The target is a bacterial toxin of the HicA family, part of an addiction module. The site spans several strands, neighbouring loops and part of a helix.

Target sequence: MIHHLKNTPVRKLIRALEQDGFQYRKRKGSQRVYRHPDGRRVVIHYYHAKDTLPPGTLKSFLDGTKWNIDDLKRLRLRRTS

Starting antibody Fv: VH: EVQLVESGGGLVQPGGSLRLSCAASGFILGNYALSWVRQAPGKGLEWVSLILWSRSYIYYADSVKGRFTISRDNSKNTLYLQMNSLRAEDTAVYYCARLGVIRRGVIEYVWGQGTLVTVSS VL: DIQMTQSPSSLSASVGDRVTITCQASQDDDQFVNWYQQKPGKAPKLLIYDGDKLQTGVPSRFSGSGSGTDFTFTISSLQPEDIATYYCQQIADNRYTFGQGTKVEIK

Folding the sequences together gives this model.
């Protein structure tokens, strides 16, 4: 799962969060918090929307989203085949 | 239309077991977070268990850990609650619920009608 | 378990009165807090979600406020049809804990 997204710019990850119904909550420096009405909480760290996330940070992001491979396809973060 | 229908409630002796079912229609159950909530007669609502669309995300209230198991069968579009080692304090109406989904700016919570479990000698 | 402490457990008020119910979460996780109305023999009905947002079709006399650990639910002018038990609920990614409820009656 992580290797499918290692070069994905943060702007696409944020778009996918918003498409999945996550709502922006707050910002502290480079840290941004998103919450979903089903209780999911995601923290994303970046300085520029074009940045990519290091593997450990990307894992923490994906753990918070609880997305599986089908979610990645639905949210246009992975090519459908 | 979106519906949840619970079944499997009844009378059971202390120490016994019972399996509740929650049949979903109008949506694909495996795409949502789902919860069991119970209410003892004359008492308040108590959250029991939560399962997310991934089976690796399952949670229980402390009062039922080790005794209850939440699961789902996507081929039958049905959520289950296996209740073992039942006690008198487990007597309640059991509801299944689909968590809030925002559609066209409206948050939607779906609750079943409930099924009664009575644990008595 | 994370606790939601709801106060009072019951209250009695006259038609037209302002009614206030409070909930305190045991910790602040920037969580959603919802408020439900339940009438006897019925499933709960969502009134307020995420602390202060009114669900579609719910009368504007119902409102919510608060943040962090302290949350307030208000009925600005109590009506006879508002006789019910009210619950707060914390929505976290691993638990959906309810307060113990507040029974509201007409005096």
């Amino acid at each position: 799962m992580i290797h499918h997204l290692k070069n994905t710019p943060v702007r696409k990850l944020i778009r996918a969060l918003e498409q999945d119904g996550f709502q922006y909550r707050k910002r502290k420096g480079s840290q941004r918090v998103y919450r979903h009405p089903d209780g999911r909480r995601v923290v994303i760290h970046y300085y520029h929307a074009k940045d990519t996330l290091p593997p450990g940070t990307l894992k923490s992001f994906l753990d918070g989203t609880k997305w599986n491979i089908d979610d990645l396809k639905r949210l246009r973060l992975r090519r459908t085949s | 239309e979106v519906q949840l229908v619970e079944s499997g409630g009844g009378l059971v002796q202390p120490g016994g077991s019972l399996r509740l079912s929650c049949a979903a229609s109008g949506f694909i159950l495996g795409n949502y977070a789902l919860s069991w909530v119970r209410q003892a007669p004359g008492k308040g609502l108590e959250w029991v268990s939560l399962i997310l669309w991934s089976r690796s995300y399952i949670y229980y209230a402390d009062s039922v850990k080790g005794r209850f198991t939440i699961s789902r069968d996507n081929s039958k579009n049905t959520l289950y609650l296996q209740m073992n080692s039942l006690r008198a304090e487990d007597t309640a109406v059991y509801y299944c619920a689909r968590l809030g989904v925002i559609r066209r700016g409206v948050i939607e919570y779906v609750w079943g009608q409930g099924t009664l479990v009575t644990v008595s000698s | 378990d994370i606790q939601m402490t709801q106060s009072p457990s019951s209250l009695s008020a006259s038609v037209g009165d302002r009614v206030t119910i409070t909930c305190q979460a045991s910790q602040d996780d920037d969580q959603f807090v919802n408020w439900y109305q339940q009438k006897p023999g019925k499933a709960p009905k969502l009134l307020i979600y995420d602390g202060d947002k009114l669900q579609t079709g719910v009368p504007s006399r119902f409102s919510g406020s608060g943040s962090g650990t302290d949350f307030t639910f208000t009925i600005s002018s109590l009506q006879p049809e508002d006789i019910a038990t009210y619950y707060c609920q914390q929505i976290a990614d691993n638990r959906y804990t309810f307060g113990q409820g507040t029974k509201v009656e007409i005096k």

Numbering runs sequentially along each chain, not by an antibody convention. All structures and changes in binding are computed, and none is verified experimentally. Each variant is compared with the reference, the best design up to that point.

## Variant 1

Heavy-chain L52K replaces a leucine lying against target K66, and heavy-chain Y109V a tyrosine grazing target P37. Predicted affinity decreases. The lysine only brushes target D38 and R40, and the valine has no lasting contact. A positive charge may be unwelcome near target R40 and K66.

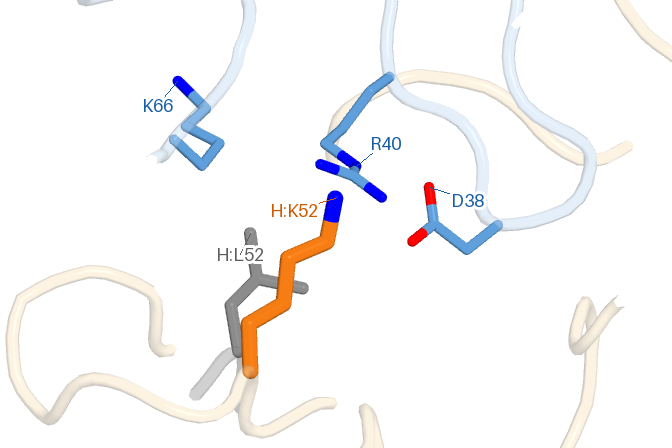
Heavy-chain L52K with target D38, R40 and K66, showing the old side chain in gray, the new in orange and target residues in blue. In every panel, a dashed line is a polar contact in that particular model; only those that persist from model to model count as bonds in the text.

## Variant 2

Heavy-chain Y59Q is paired with light-chain D29Y. The original tyrosine skims target K66, and the aspartate makes a backbone hydrogen bond with target R35. Predicted affinity decreases sharply. The complex cannot be modelled reliably, so contacts offer no explanation.

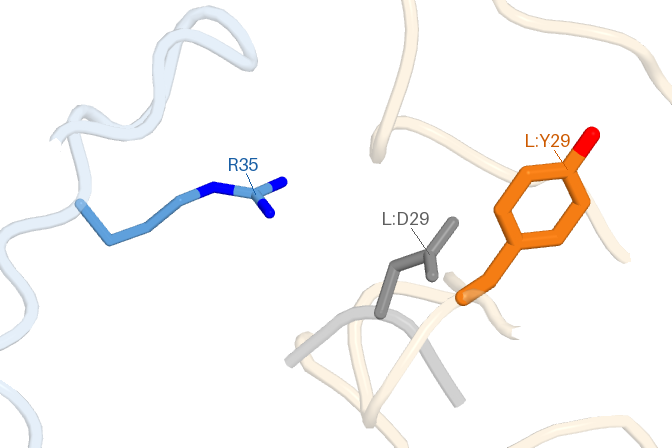
Light-chain D29Y with target R35.

## Variant 3

Light-chain D29S changes the same partner of target R35, while light-chain I91L alters a side chain resting on target D38. Again predicted affinity decreases greatly, and the binding geometry is uncertain. This variant and the previous one both remove light-chain D29, hinting that its charge matters.

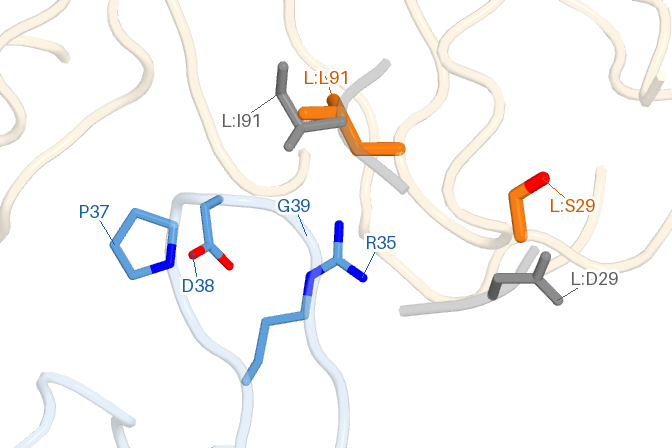
Light-chain I91L and D29S with target R35, P37, D38 and G39.

## Variant 4

The replacements are heavy-chain W53R and R55S and light-chain Q31G. The tryptophan lies against target R40 and K66 and hydrogen-bonds to D71; the arginine has no stable contact; the glutamine grazes target R25 and R35.

Predicted affinity increases, and all three enter the reference. Heavy-chain R53 forms a salt bridge with target D71, although it also lies against the like-charged R74. Heavy-chain S55 stays uninvolved, light-chain G31 gains a backbone hydrogen bond with target R25, and heavy-chain A33 meets target D38. Either new bond could contribute.

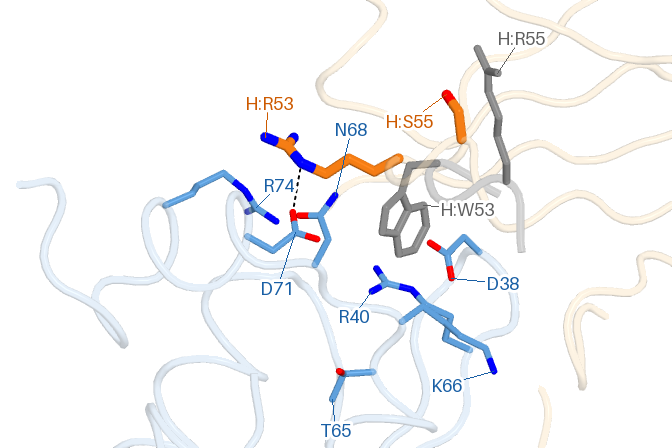
Heavy-chain W53R and R55S with target residues including R40, K66, D71 and R74.

## Variant 5

Heavy-chain A33H replaces an alanine touching target D38. Light-chain D30W and N94T alter residues with backbone hydrogen bonds to target R35 and G39, respectively. A large decrease in predicted affinity follows. The histidine hydrogen-bonds to target D38, the tryptophan covers R25, K26 and V33, and the threonine keeps the G39 bond. However, heavy-chain L52 and R53 and light-chain G31 lose contacts, suggesting that added bulk displaces neighbours.

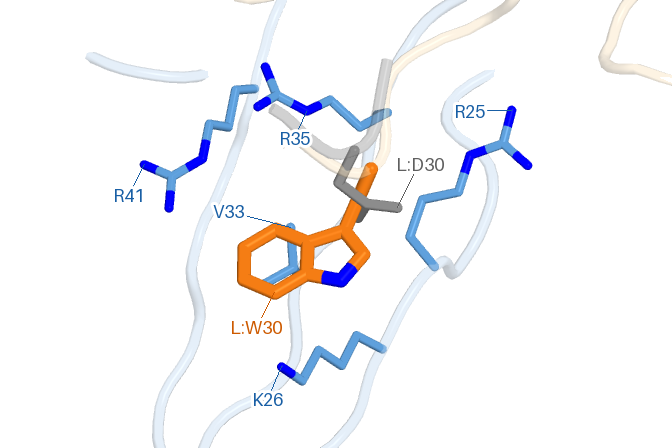
Light-chain D30W with target R25, K26, V33, R35 and R41.

## Variant 6

Heavy-chain I107V and light-chain I91V shorten side chains touching target P37 and D38, respectively. Predicted affinity is essentially unchanged, and the reference stands. Both valines keep these contacts, so the extra carbons appear dispensable.

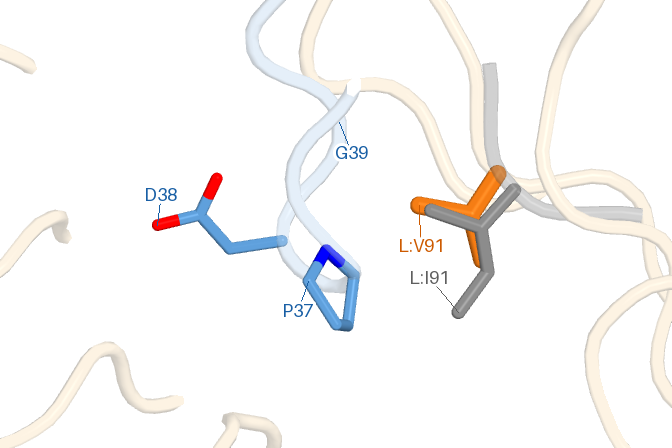
Light-chain I91V with target P37, D38 and G39.

## Variant 7

Heavy-chain R53Y replaces the partner of target D71. Light-chain D93N alters a residue with a salt bridge to target R35 and a backbone bond to G39. Predicted affinity decreases. The tyrosine hydrogen-bonds to target D20 and R40, the asparagine to R35 and G39, and heavy-chain L99 leaves target D38. Neutral hydrogen bonds may compensate poorly for the lost charge pairs.

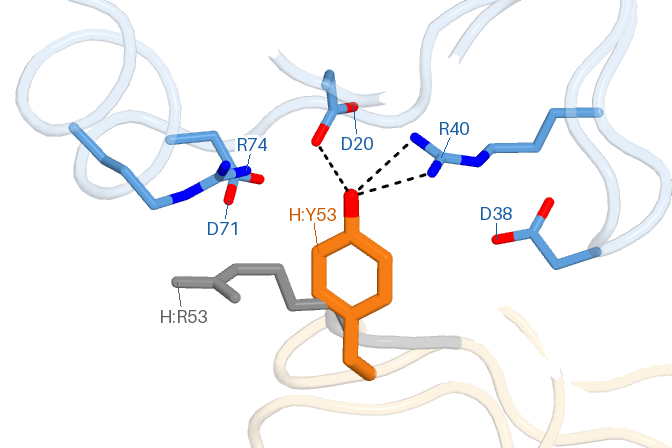
Heavy-chain R53Y with target D20, D38, R40, D71 and R74.

## Variant 8

Heavy-chain I102Y replaces a residue against target Q23 and P37, and light-chain D30Q one with a backbone bond to target R35. Predicted affinity holds about level, and neither is retained. The tyrosine disengages and the glutamine's backbone bond is to target R25, while heavy-chain A33 and light-chain G31 lose contacts. These contacts may be individually minor.

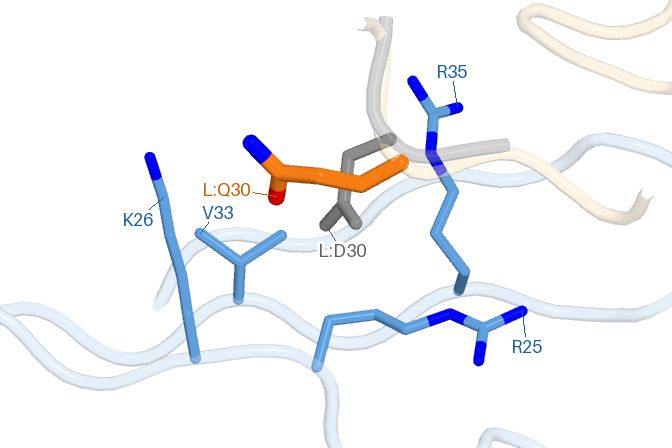
Light-chain D30Q with target R25, K26, V33 and R35.

## Variant 9

Heavy-chain L99V shortens a side chain on target D38, and light-chain A92G trims one skimming target R35 and G39. Predicted affinity increases, making this the reference. The valine touches both target P37 and D38, while the glycine remains marginal. Light-chain D29 and D30 gain salt bridges to target R35 and R41, respectively, although light-chain G31 and I91 lose contacts. Smaller residues may let the acidic loop settle more favourably.

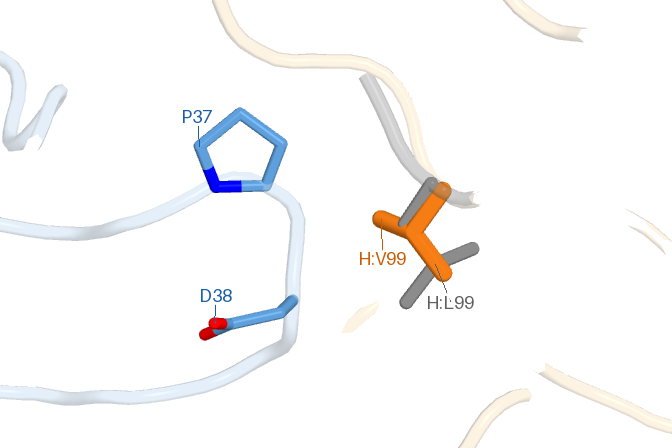
Heavy-chain L99V with target P37 and D38.

## Variant 10

Heavy-chain G100A is combined with light-chain I91V. Both original residues graze target P37, the isoleucine also D38 and G39. No clear change in predicted affinity results, so both are dropped. The alanine remains peripheral, and the valine meets target D38 as heavy-chain A33 leaves it, possibly an even exchange.

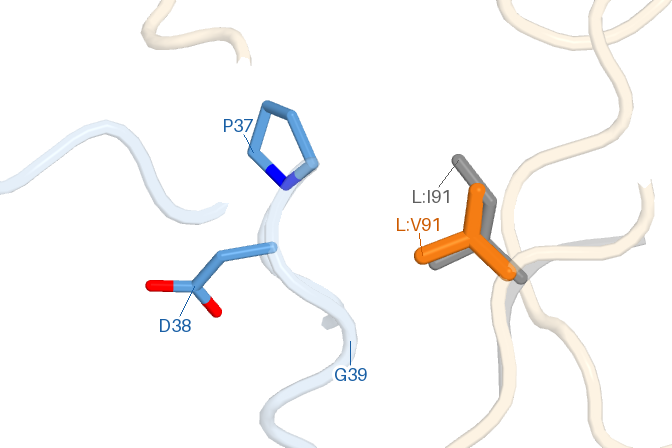
Light-chain I91V with target P37, D38 and G39.

## Variant 11

Heavy-chain L52N replaces a leucine now against target D38, R40 and K66. Light-chain D29S replaces an aspartate holding target R35 by a salt bridge and a backbone bond. Predicted affinity decreases steeply. The asparagine merely brushes target K66, and the serine keeps only the backbone bond. Lost nonpolar packing, lost charge pairing or both are probably responsible.

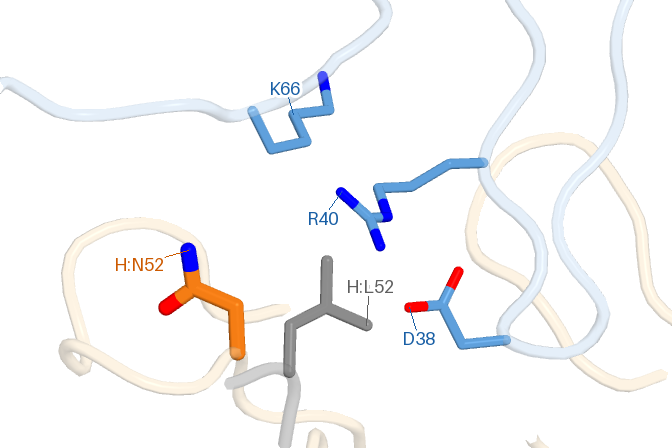
Heavy-chain L52N with target D38, R40 and K66.

## Variant 12

Heavy-chain L52Y changes the same leucine, and heavy-chain Y59L a tyrosine skimming target K66. The pair decreases predicted affinity. The new tyrosine touches target R40 and hydrogen-bonds to the D38 backbone, but neither new residue holds K66. The original leucine may fit this space better than polar or bulkier residues.

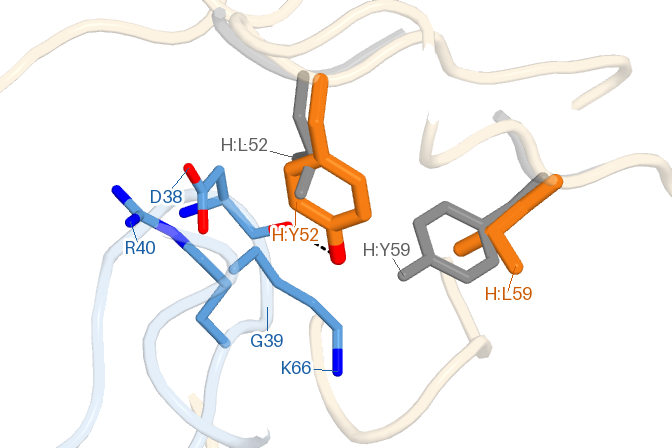
Heavy-chain L52Y and Y59L with target D38, G39, R40 and K66.

## Variant 13

Light-chain D29Q and D50K replace aspartates salt-bridged to target R35 and R25, respectively. Predicted affinity decreases. The glutamine keeps only the backbone bond, and the lysine hydrogen-bonds to target Q23 but sits against the positive R25. Light-chain D30 takes over from light-chain D93 in pairing with target R35, apparently without offsetting the lost attraction and likely repulsion.

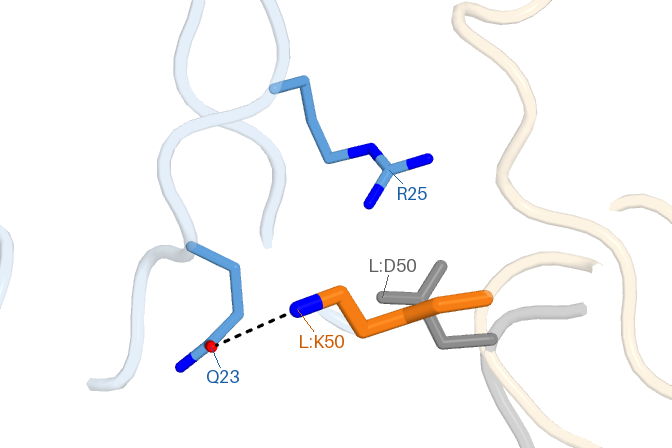
Light-chain D50K with target Q23 and R25.

## Variant 14

Heavy-chain Y57D replaces a tyrosine against target K66, and heavy-chain R103L an arginine without lasting contact. Predicted affinity stays much the same, as does the reference. The aspartate forms a salt bridge with target K66, and the leucine stays uninvolved. Light-chain I91 gains contact with target D38, but light-chain D93 loses its bridge to target R35, so the changes may cancel.

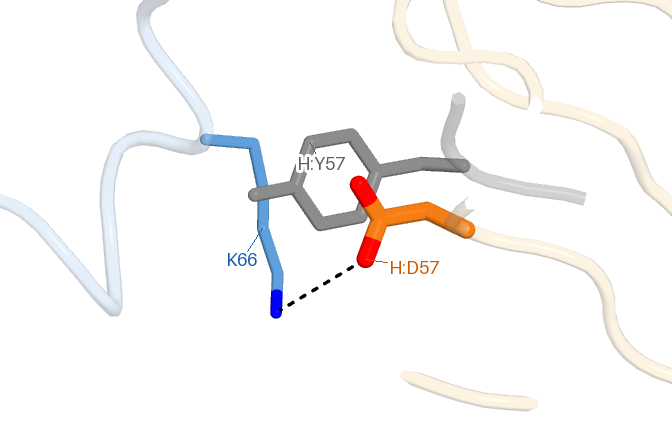
Heavy-chain Y57D with target K66.

## Variant 15

Heavy-chain R104G removes a side chain with no stable contact, and light-chain I91V shortens one grazing target P37, D38 and G39. Predicted affinity increases, and both join the reference. The valine rests on target D38, the glycine stays uninvolved, and light-chain D93 loses its bridge to target R35. Contacts alone do not explain the gain. Earlier pairings with this valine were neutral, so reduced positive charge or altered loop flexibility may contribute.

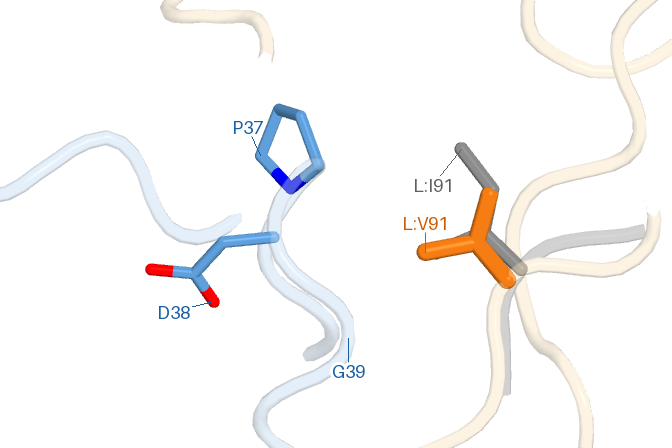
Light-chain I91V with target P37, D38 and G39.

## Variant 16

Heavy-chain Y57N accompanies light-chain G51A and D93P. The tyrosine touches target K66, the glycine has no lasting contact, and the aspartate shares a backbone bond with target G39. Predicted affinity hardly moves, and none is kept. The asparagine still touches target K66, and the alanine stays uninvolved. Proline, which has no amide hydrogen, loses the G39 bond; a new backbone bond between light-chain V91 and target R35 may compensate.

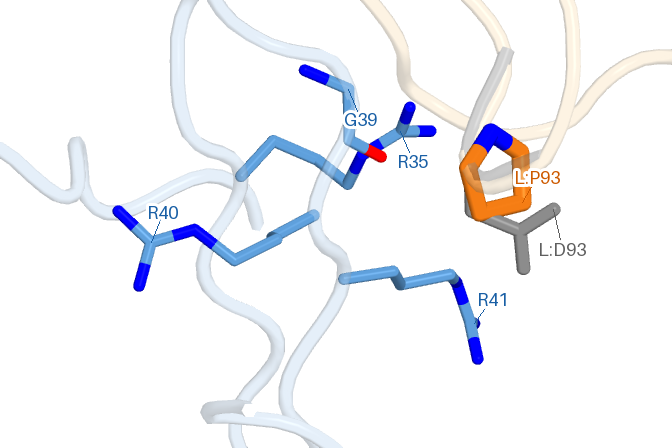
Light-chain D93P with target R35, G39, R40 and R41.

## Variant 17

Heavy-chain L29I changes a residue without stable contact, and heavy-chain Y57N again replaces the tyrosine on target K66. Predicted affinity is about the same, leaving the reference in place. The isoleucine remains uninvolved and the asparagine keeps the contact, which apparently needs no aromatic ring.

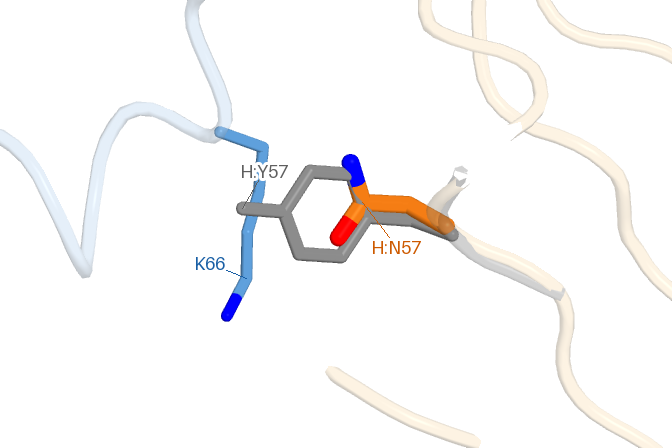
Heavy-chain Y57N with target K66.

## Final design and site preferences

Variant 15 is the best overall, with a confidently modelled interface and much higher predicted affinity than the start. It carries heavy-chain W53R, R55S, L99V and R104G and light-chain Q31G, I91V and A92G.

Final sequence: VH: EVQLVESGGGLVQPGGSLRLSCAASGFILGNYALSWVRQAPGKGLEWVSLILRSSSYIYYADSVKGRFTISRDNSKNTLYLQMNSLRAEDTAVYYCARVGVIRGGVIEYVWGQGTLVTVSS VL: DIQMTQSPSSLSASVGDRVTITCQASQDDDGFVNWYQQKPGKAPKLLIYDGDKLQTGVPSRFSGSGSGTDFTFTISSLQPEDIATYYCQQVGDNRYTFGQGTKVEIK

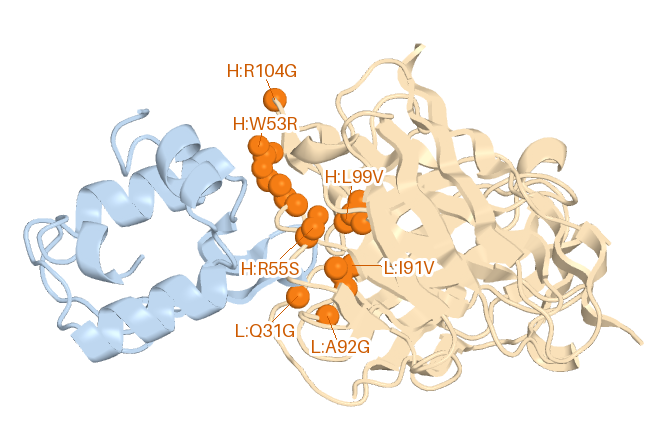
The final complex, with the target pale blue, the binder pale orange and side chains differing from the start as orange spheres.

Since replacements always come in combination, individual preferences are inferred. The predictions favor acidic residues facing the target's basic strands: light-chain D29 at target R35, light-chain D50 at target R25 and, less strictly, light-chain D30 at target K26 and R41. Heavy-chain R53 supplies the opposite charge for target D71.

Around target P37 and D38, they favor compact aliphatic residues at heavy-chain 99 and light-chain 91, alongside light-chain F32 and Y96, which were never varied. Heavy-chain 52 does best as leucine, spanning target D38, R40 and K66. Heavy-chain 57 tolerates aromatic, acidic or amide side chains.

The predictions argue against removing the charge of light-chain D29, placing lysine beside target R25 or R40, and enlarging heavy-chain 33 and light-chain 30 together. An added hydrogen bond or salt bridge does not by itself ensure higher predicted affinity.